Researcher: The surface this nanobody covers is a patch of strands and loops on a CENP-V/GFA domain-containing protein from Gammaproteobacteria. Numbering is sequential along each chain, with no antibody scheme.

The target is MRYIGSCHCQKIKFACEFELKQPTICNCSYCTKRHTILHIVDEIKIYEGKKDLTSYTFNKMKGVHHFCKHCGIFIYSIPPEPIYPYAISLCTLDKCDWEHLPLFHFEGRSL

The starting binder is QVQLVESGGGLVQPGRSLRLSCAASGYTFSFPLMAWYRQAPGKQRELVASILDSGRTFYADSVKGRFTISRDNGKNTVYLQMNSLKPEDTAVYYCNVNLSKYWGQGTQVTVSS

Structure prediction before any mutation:
């Protein structure tokens, strides 16, 4: 299914296509503070505001987290190992009914 | 609870092939991500290959072009076709689903003359 998403200030607009199966909450030191619902996706296409994305890395620059530099909303991340291409914030998607699915609790603090 | 059963390992000569299978149970729908890892003695477990439910694949550089990951979403089963095996491929091979904490017993692959 194709989803459209945006940050709060609307400067960043993007699309992704995936089957919604496993909404994920992570308990690593970063995710505990930003709090979002993640999902693995194959691709993310930024239609507007690619220059308004900025990034944050930790753990010796292995994983990369992208967010809007204006409103601070997290959009997507690239994992530290090439096991999957992207994880997105389901909370930024229009018409995404993840709330009716069980949450998967990923033990990110163990990484 | 998810259970993982790896099979298909064995002792083979260099240059030969093996096909590993892993059946995942405890879920009624396909997992978004399935993967193969390996652990050689005295080393940390390392990613070998992964596959999304879309069919998109990722490979470690050391196996790229020799190994092929595939899956049967209807059976929640992931496979690893290992061609042109080398002594450095010797390890216990484990599968994993969705980066979960659940691991099976693994299957031993030994490549030696």
């Amino acid at each position: 299914m194709r989803y459209i998403g945006s940050c709060h200030c609307q400067k960043i607009k993007f699309a992704c296509e995936f089957e919604l199966k496993q909404p994920t909450i992570c308990n690593c030191s970063y995710c505990t503070k930003r709090h979002t619902i993640l999902h693995i996706v194959d691709e993310i296409k930024i239609y507007e505001g690619k220059k308004d994305l900025t990034s944050y890395t930790f753990n010796k620059m292995k994983g990369v987290h992208h967010f809007c530099k204006h409103c601070g909303i997290f959009i997507y991340s690239i994992p530290p190992e090439p096991i999957y291409p992207y994880a997105i914030s389901l909370c930024t998607l229009d018409k995404c009914d993840w709330e009716h699915l069980p949450l998967f609790h990923f033990e990110g603090r163990s990484l | 609870q998810v259970q993982l059963v790896e099979s298909g390992g064995g002792l083979v000569q260099p240059g030969r092939s093996l096909r590993l299978s892993c059946a995942a149970s405890g879920y009624t729908f396909s997992f978004p991500l399935m993967a193969w890892y390996r652990q050689a003695p005295g080393k940390q477990r390392e990613l070998v290959a992964s596959i999304l439910d879309s069919g998109r694949t990722f490979y470690a550089d050391s196996v790229k072009g020799r190994f092929t990951i595939s899956r049967d979403n209807g059976k929640n089963t992931v496979y690893l076709q290992m061609n042109s095996l080398k002594p450095e491929d010797t390890a216990v091979y484990y599968c994993n689903v969705n980066l979960s904490k659940y691991w099976g017993q693994g299957t031993q692959v030994t490549v030696s003359s």

Modeller: The structures and outcomes I describe are computed, not measured, so real binding may differ. Each design is compared with its parent, the best one so far.

Researcher: Take Ser30→Pro with Ser54→Pro in the binder. Ser30 in CDR1 hydrogen-bonds to target Lys21, and Ser54 in CDR2 to target Asp42. Would this design outcompete the parent?

Modeller: No, it is predicted to lose. No reliable bound arrangement emerges. Proline removes each hydroxyl and constrains the backbone, so either edit could be responsible.

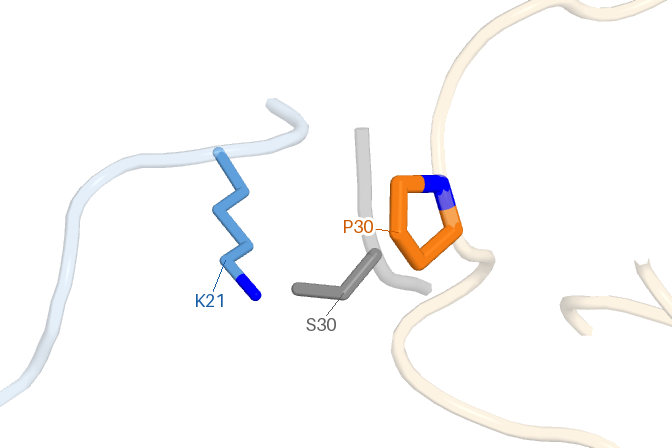
Ser30→Pro near target Lys21, with the old side chain gray, the new one orange and target residues blue. Dashes in these pictures mark polar contacts in a single prediction; the text follows the consensus of the predictions, so the two can differ.

Researcher: Ser50 in CDR2 rests against target Ile83 and hydrogen-bonds to its backbone. How does Ser50→Leu affect the bound state?

Modeller: It is predicted to be strongly destabilised, and the binder cannot be placed with confidence. Leucine's side chain cannot make that hydrogen bond and is probably too bulky so close to the target loop.

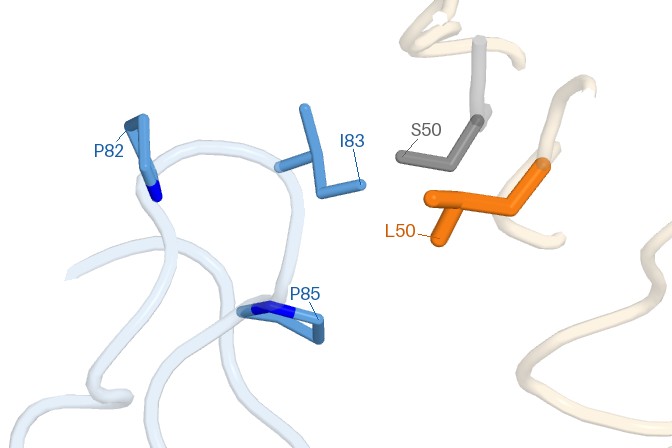
Ser50→Leu beside target Pro82, Ile83 and Pro85.

Researcher: Binder Phe58 in CDR2 lies along target Pro82, Ile83, Tyr84 and Pro85. Leu99 in CDR3 touches target Ile83, Tyr84 and Phe106. Does Phe58→Tyr with Leu99→Phe help, hurt or do neither?

Modeller: It hurts, by the prediction. The binding geometry becomes uncertain. Both edits add bulk against hydrophobic surface, but this pair cannot tell us which matters.

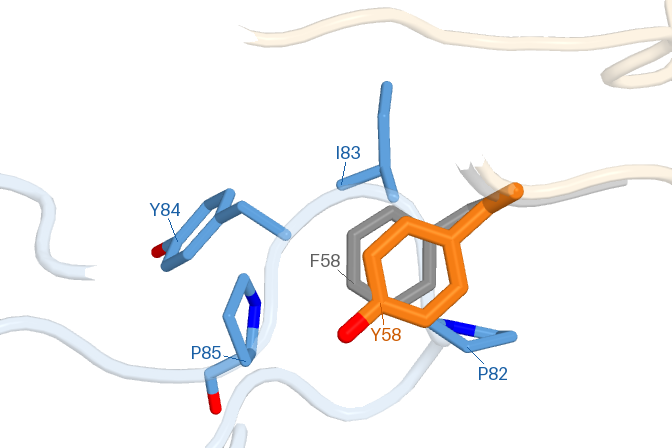
Phe58→Tyr beside target Pro82, Ile83, Tyr84 and Pro85.

Researcher: Would Leu99→Met, at that same contact with target Ile83, Tyr84 and Phe106, beat the parent?

Modeller: Probably not; they look evenly matched in the prediction. Methionine keeps those partners, and binder Asp53 now rests against target Lys21. A flexible hydrophobic chain of similar size seems an adequate substitute. The parent keeps leucine.

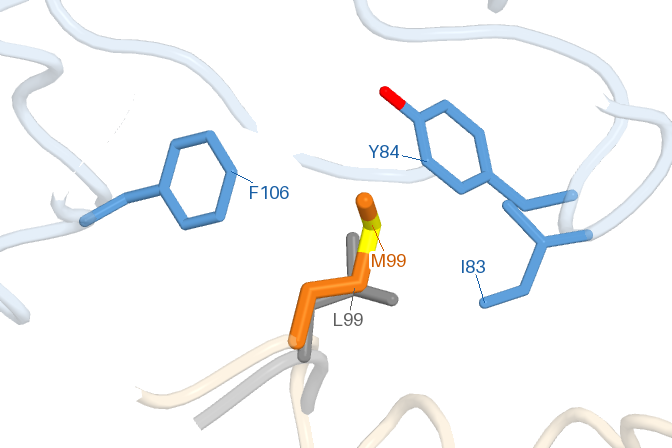
Leu99→Met among target Ile83, Tyr84 and Phe106.

Researcher: What does Phe58→Tyr alone, against the target's Pro82 to Pro85 loop, do to the bound state?

Modeller: It is predicted to be essentially unaltered. The ring covers the same residues, and the hydroxyl brings no evident benefit, so phenylalanine stays. This points to Leu99→Phe, or the combination, as the trouble in the earlier pair.

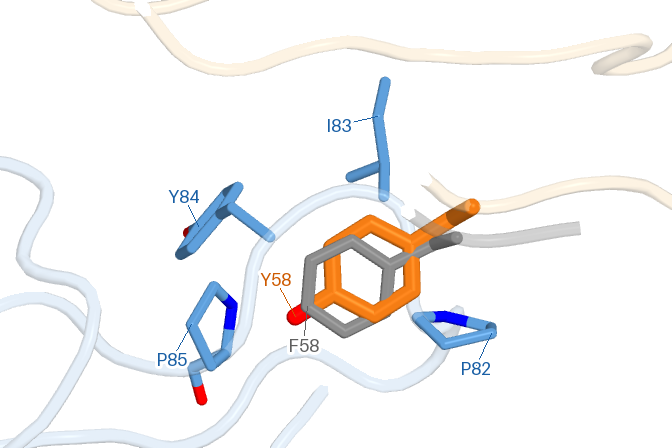
Phe58→Tyr along target Pro82, Ile83, Tyr84 and Pro85.

Researcher: Asn98 in CDR3 touches target Gln22 and hydrogen-bonds to it. How do you rate Asn98→Val?

Modeller: It helps greatly in the prediction, and this design becomes the parent. Val98 bonds to Gln22 through its own backbone and nestles against target Ile40, Ile83 and Tyr84. That nonpolar cluster probably suits valine better than an amide.

Elsewhere, binder Tyr27 reaches target Phe104, and binder Phe29 reaches target Lys21 and Leu101. Binder Asp53 no longer sits near the like charge of target Glu19, while binder Leu99 gives up target Ile83.

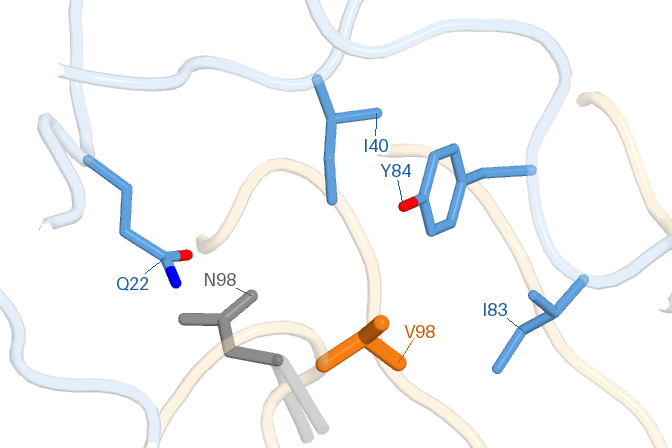
Asn98→Val among target Gln22, Ile40, Ile83 and Tyr84.

Researcher: Consider Phe29→Trp with Ser100→Leu. Phe29 in CDR1 leans on target Lys21 and Leu101, while Ser100 in CDR3 grazes target Gln22, Phe104, His105 and Phe106. Would that outcompete the parent?

Modeller: No, it is expected to lose badly. Trp29 meets target Pro102 instead, and Leu100 meets target Phe104. Binder Phe31 loses target Phe104, binder Pro32 loses target His39, and Val98 loses its backbone bond to Gln22. Added bulk at either position may displace the loops.

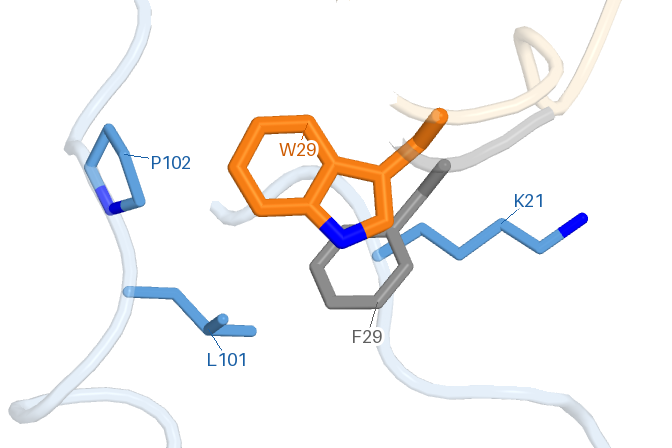
Phe29→Trp near target Lys21, Leu101 and Pro102.

Researcher: Tyr27 in CDR1 bonds to the backbone of target Lys21 and touches target Pro102 and Phe104. What is the effect of Tyr27→Asp on the bound state?

Modeller: It is predicted to be destabilised. Aspartate makes no lasting target contact, and binder Phe29 comes away from target Lys21 and Leu101. A short, charged side chain probably cannot replace the ring's reach or nonpolar surface.

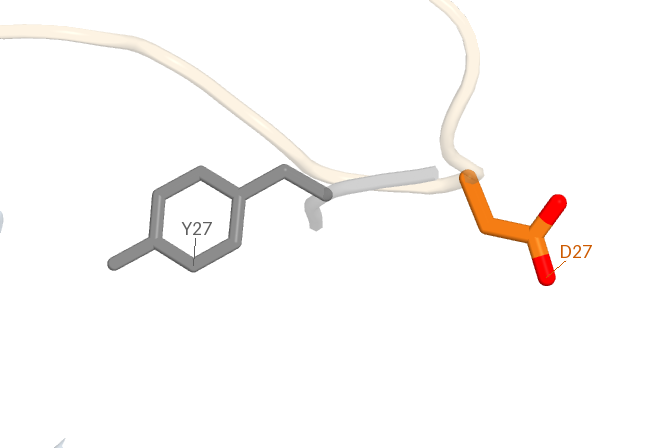
Tyr27→Asp, with the old binder laid onto the new pose.

Researcher: Pro32 in CDR1 touches target Lys21, Gln22 and His39, and binder Phe58 covers the Pro82 to Pro85 loop. Your rating of Pro32→Tyr with Phe58→Asn?

Modeller: It hurts greatly, as modelled. Tyr32 touches target His39 and Ile40, while Asn58 trades broad packing for a hydrogen bond to the Pro82 backbone. Binder Phe29 again loses its partners, and Ser54 its bond to target Asp42. Losing the ring at 58 is a plausible cost, but the edit at 32 could contribute.

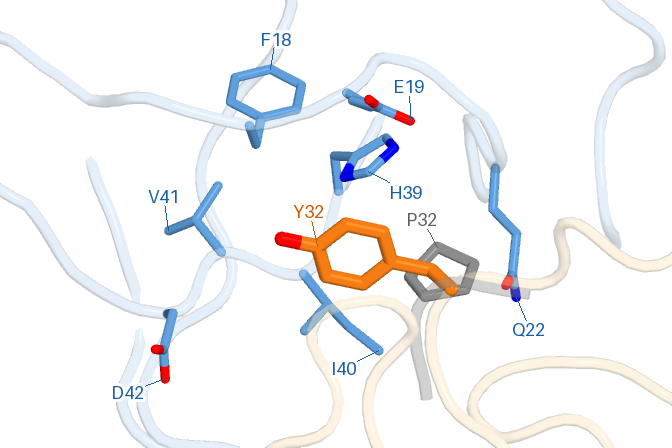
Pro32→Tyr near target Gln22, His39, Ile40 and Asp42.

Researcher: Phe31 in CDR1 rests on target Phe104, and Asp53 in CDR2 forms a salt bridge with target Lys21. Would Phe31→Ile with Asp53→Thr beat the parent?

Modeller: No, it is predicted to fall far behind. The complex has no dependable geometry. An aromatic contact and a charge pair go together, so their costs cannot be separated.

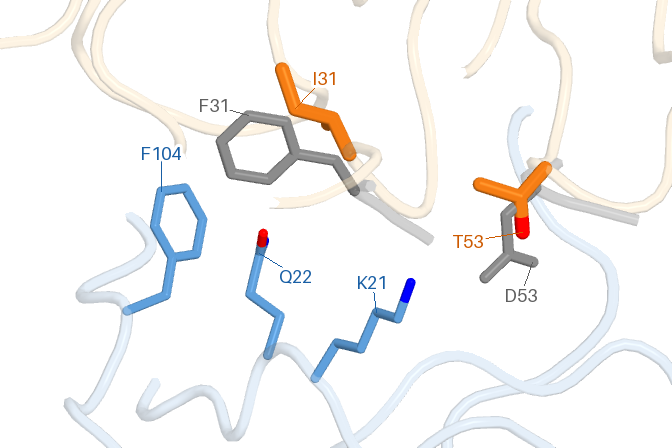
Phe31→Ile and Asp53→Thr with target Lys21, Gln22 and Phe104.

Researcher: Leu33 in CDR1 touches target Ile40, Ile83 and Tyr84. Binder Leu99 now touches target Ile40, Tyr84 and Phe106, and its backbone bonds to target Gln22 and Thr24. How does the bound state respond to Leu33→Met with Leu99→Ile?

Modeller: It is predicted to be strongly destabilised. The binder's placement is unresolved, although both residues stay hydrophobic. Isoleucine branches next to the backbone and might disturb those bonds, but methionine could also be at fault.

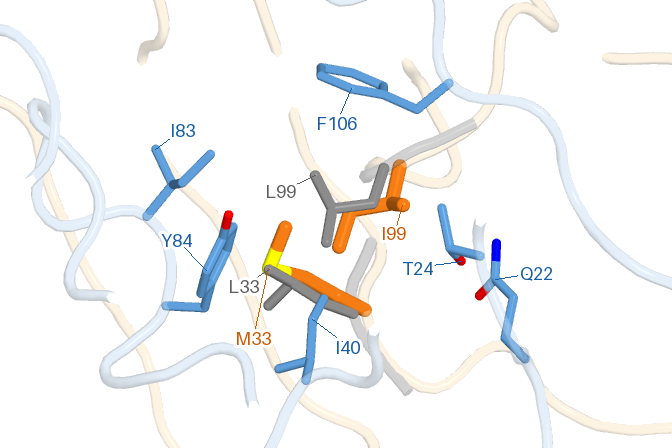
Leu99→Ile and Leu33→Met near target Gln22, Thr24, Ile40, Ile83, Tyr84 and Phe106.

Researcher: Now rate Pro32→Tyr with Leu99→Phe. In the parent, the proline meets target Lys21, Gln22 and His39, and the leucine has the contacts just described.

Modeller: It is expected to hurt. Tyr32 keeps only Lys21. Phe99 touches target Thr24, Ile40, Tyr84 and Phe106, but the backbone bonds are gone. Binder Ser100 gains target Phe104, while Tyr27 loses its hold on target Lys21 and Phe104, and Phe29 loses Lys21. Either new ring may be pushing the loops out of position.

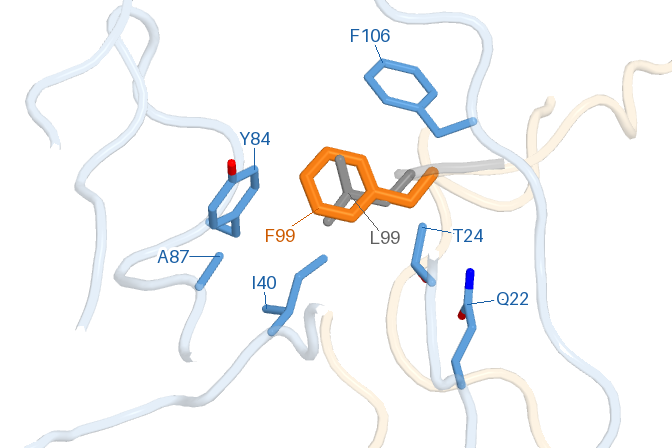
Leu99→Phe near target Gln22, Thr24, Ile40, Tyr84 and Phe106.

Researcher: Leu52 in CDR2 sits against target Asp42 and Pro85. Would Leu52→Ile outcompete the parent?

Modeller: No, it is predicted to lose. Isoleucine only brushes those residues. The two side chains are the same size, so moving the branch toward the backbone probably spoils the fit.

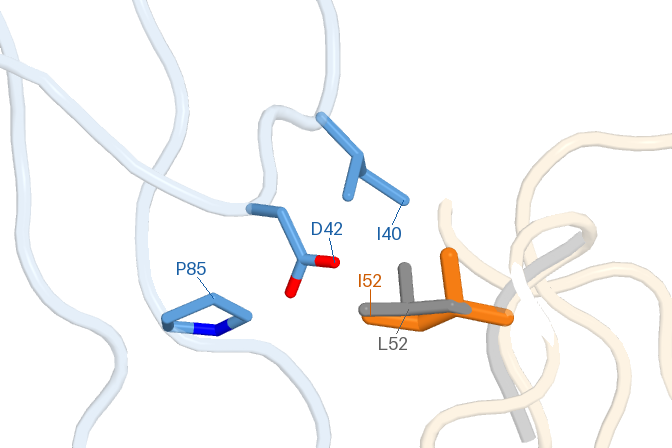
Leu52→Ile beside target Ile40, Asp42 and Pro85.

Researcher: Back to binder Pro32, against target Lys21, Gln22 and His39, and Leu99, against target Ile40, Tyr84 and Phe106. What do Pro32→Ser and Leu99→Val together do to the bound state?

Modeller: It is predicted to be greatly destabilised, with no trustworthy placement. Serine may loosen CDR1, while valine is shorter than leucine and branches like isoleucine. Neither effect is isolated.

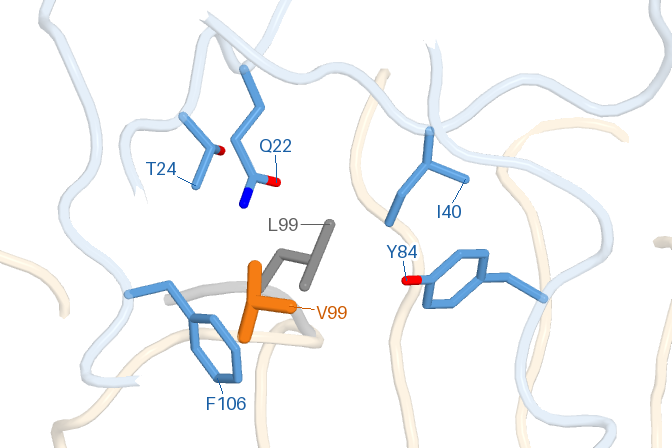
Leu99→Val laid onto the parent's pose, near target Gln22, Thr24, Ile40, Tyr84 and Phe106.

Researcher: Val97 in CDR3 grazes target Gln22, and binder Ser100 lightly touches target Gln22, Phe104, His105 and Phe106. Is Val97→Ile with Ser100→Ala helpful, harmful or neutral?

Modeller: Very harmful, in the prediction. Both new residues keep the same faint contacts, so the interface does not explain the drop.

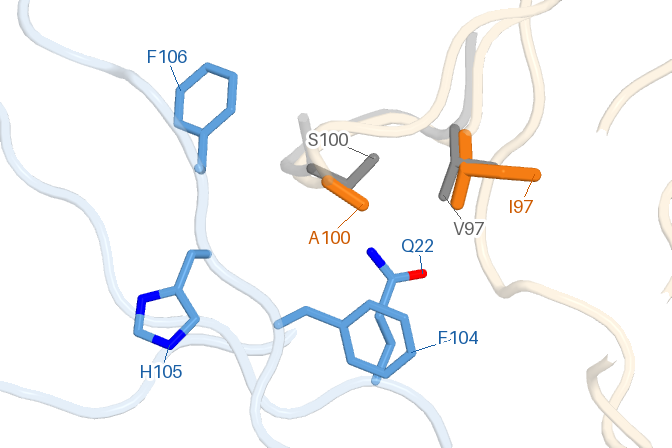
Ser100→Ala and Val97→Ile near target Gln22, Phe104, His105 and Phe106.

Researcher: Binder Ser30 bonds to target Lys21 through both backbone and side chain, and Ser100 has those light contacts. Would Ser30→Gln with Ser100→Gly beat the parent?

Modeller: No, it is expected to lose by a wide margin. No convincing complex forms. Glutamine may be too long to reproduce serine's bond, or glycine may make CDR3 too flexible.

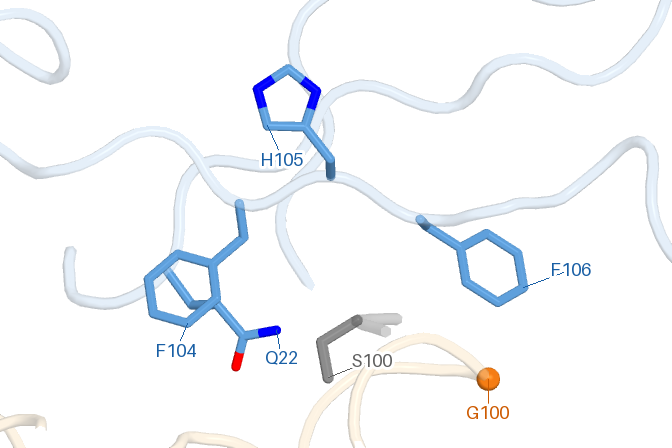
Ser100→Gly laid onto the parent's pose, near target Gln22, Phe104, His105 and Phe106.

Researcher: How does Val97→Ser alone, where valine just skims target Gln22, affect the bound state?

Modeller: It is predicted to be strongly destabilised. Serine has no persistent target contact. Binder Phe31 gains target Gln22 and binder Lys101 gains target Glu107, but Tyr27 loses its bond to target Lys21, and Phe29 loses target Lys21 and Leu101. Position 97 may help set the shape of the neighbouring loops, despite touching so little.

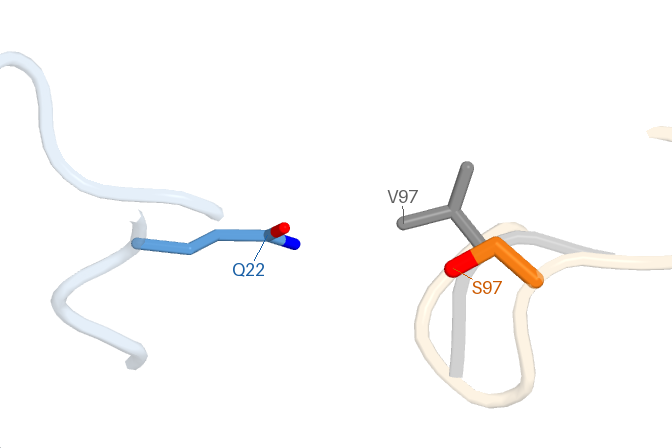
Val97→Ser near target Gln22.

Researcher: Binder Leu33 lies against target Ile40, Ile83 and Tyr84, and Val97 has that slight contact with target Gln22. How do you rate Leu33→Asn with Val97→Leu?

Modeller: It is predicted to help, and this design replaces the parent. Asn33 keeps only Ile40, while Leu97 reaches target Phe104. Binder Phe29 leaves target Leu101 and picks up Gln22 and Phe104, and the backbone of binder Phe31 bonds to target Lys21. Binder Tyr27 loses its Lys21 bond and its Phe104 contact. Leucine's reach to the aromatic ring is a plausible gain, but neither edit appears alone, so the credit belongs to the pair.

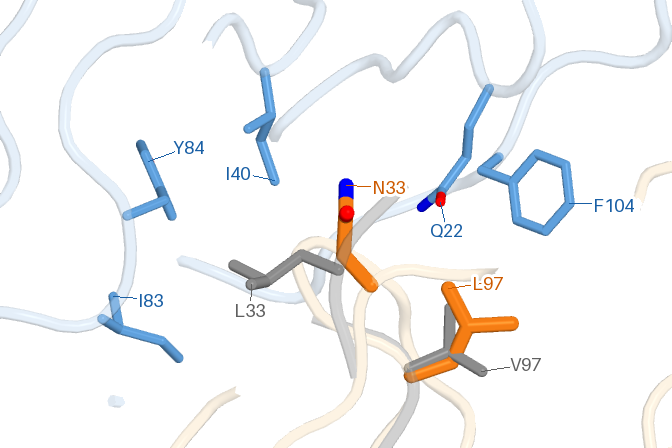
Leu33→Asn and Val97→Leu near target Gln22, Ile40, Ile83, Tyr84 and Phe104.

Researcher: Which design is best overall?

Modeller: That one, carrying Leu33→Asn, Val97→Leu and Asn98→Val. It is predicted to be far better than the start, with a confidently modelled interface.

Its sequence is QVQLVESGGGLVQPGRSLRLSCAASGYTFSFPNMAWYRQAPGKQRELVASILDSGRTFYADSVKGRFTISRDNGKNTVYLQMNSLKPEDTAVYYCNLVLSKYWGQGTQVTVSS

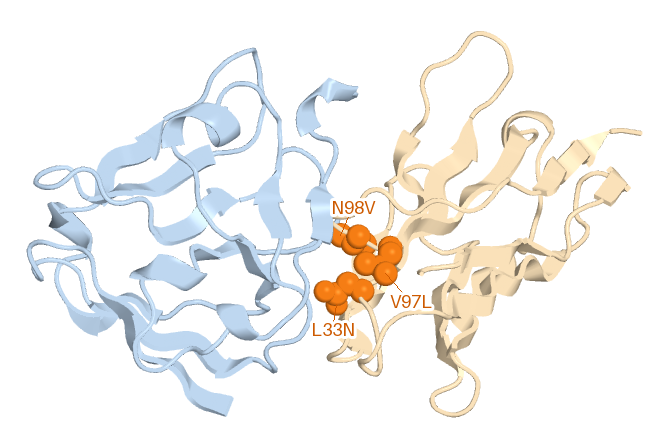
The whole final complex, with the target pale blue, the binder pale orange and side chains that differ from the start as orange spheres.

Researcher: So what does this target want from a binder?

Modeller: The predictions favor nonpolar cover for target Ile40 and the Pro82 to Pro85 loop. That means valine at binder position 98, leucine at 52, phenylalanine or tyrosine at 58, and leucine at 99, where methionine is tolerated in the starting design. Binder Ala35, Tyr37 and Leu47 also surround target Ile83. Target Phe104 is covered by binder Phe29, Tyr102 and Leu97, the last favored together with Asn33.

They also favor keeping the polar anchors: binder Ser50 to the target Ile83 backbone, Ser54 and Arg56 to target Asp42, and Asp53 to target Lys21. The binder's backbone matters too, with CDR1 bonding to target Lys21 and CDR3 to target Gln22, Thr24 and His105.

The predictions argue against leucine at binder position 50, isoleucine at 52, serine at 97 and, while the ring there engages the target, aspartate at 27. Replacing Ser30, Pro32 or Ser100, or putting phenylalanine, isoleucine or valine at 99, also fares poorly, but only ever in pairs, so those warnings are less certain.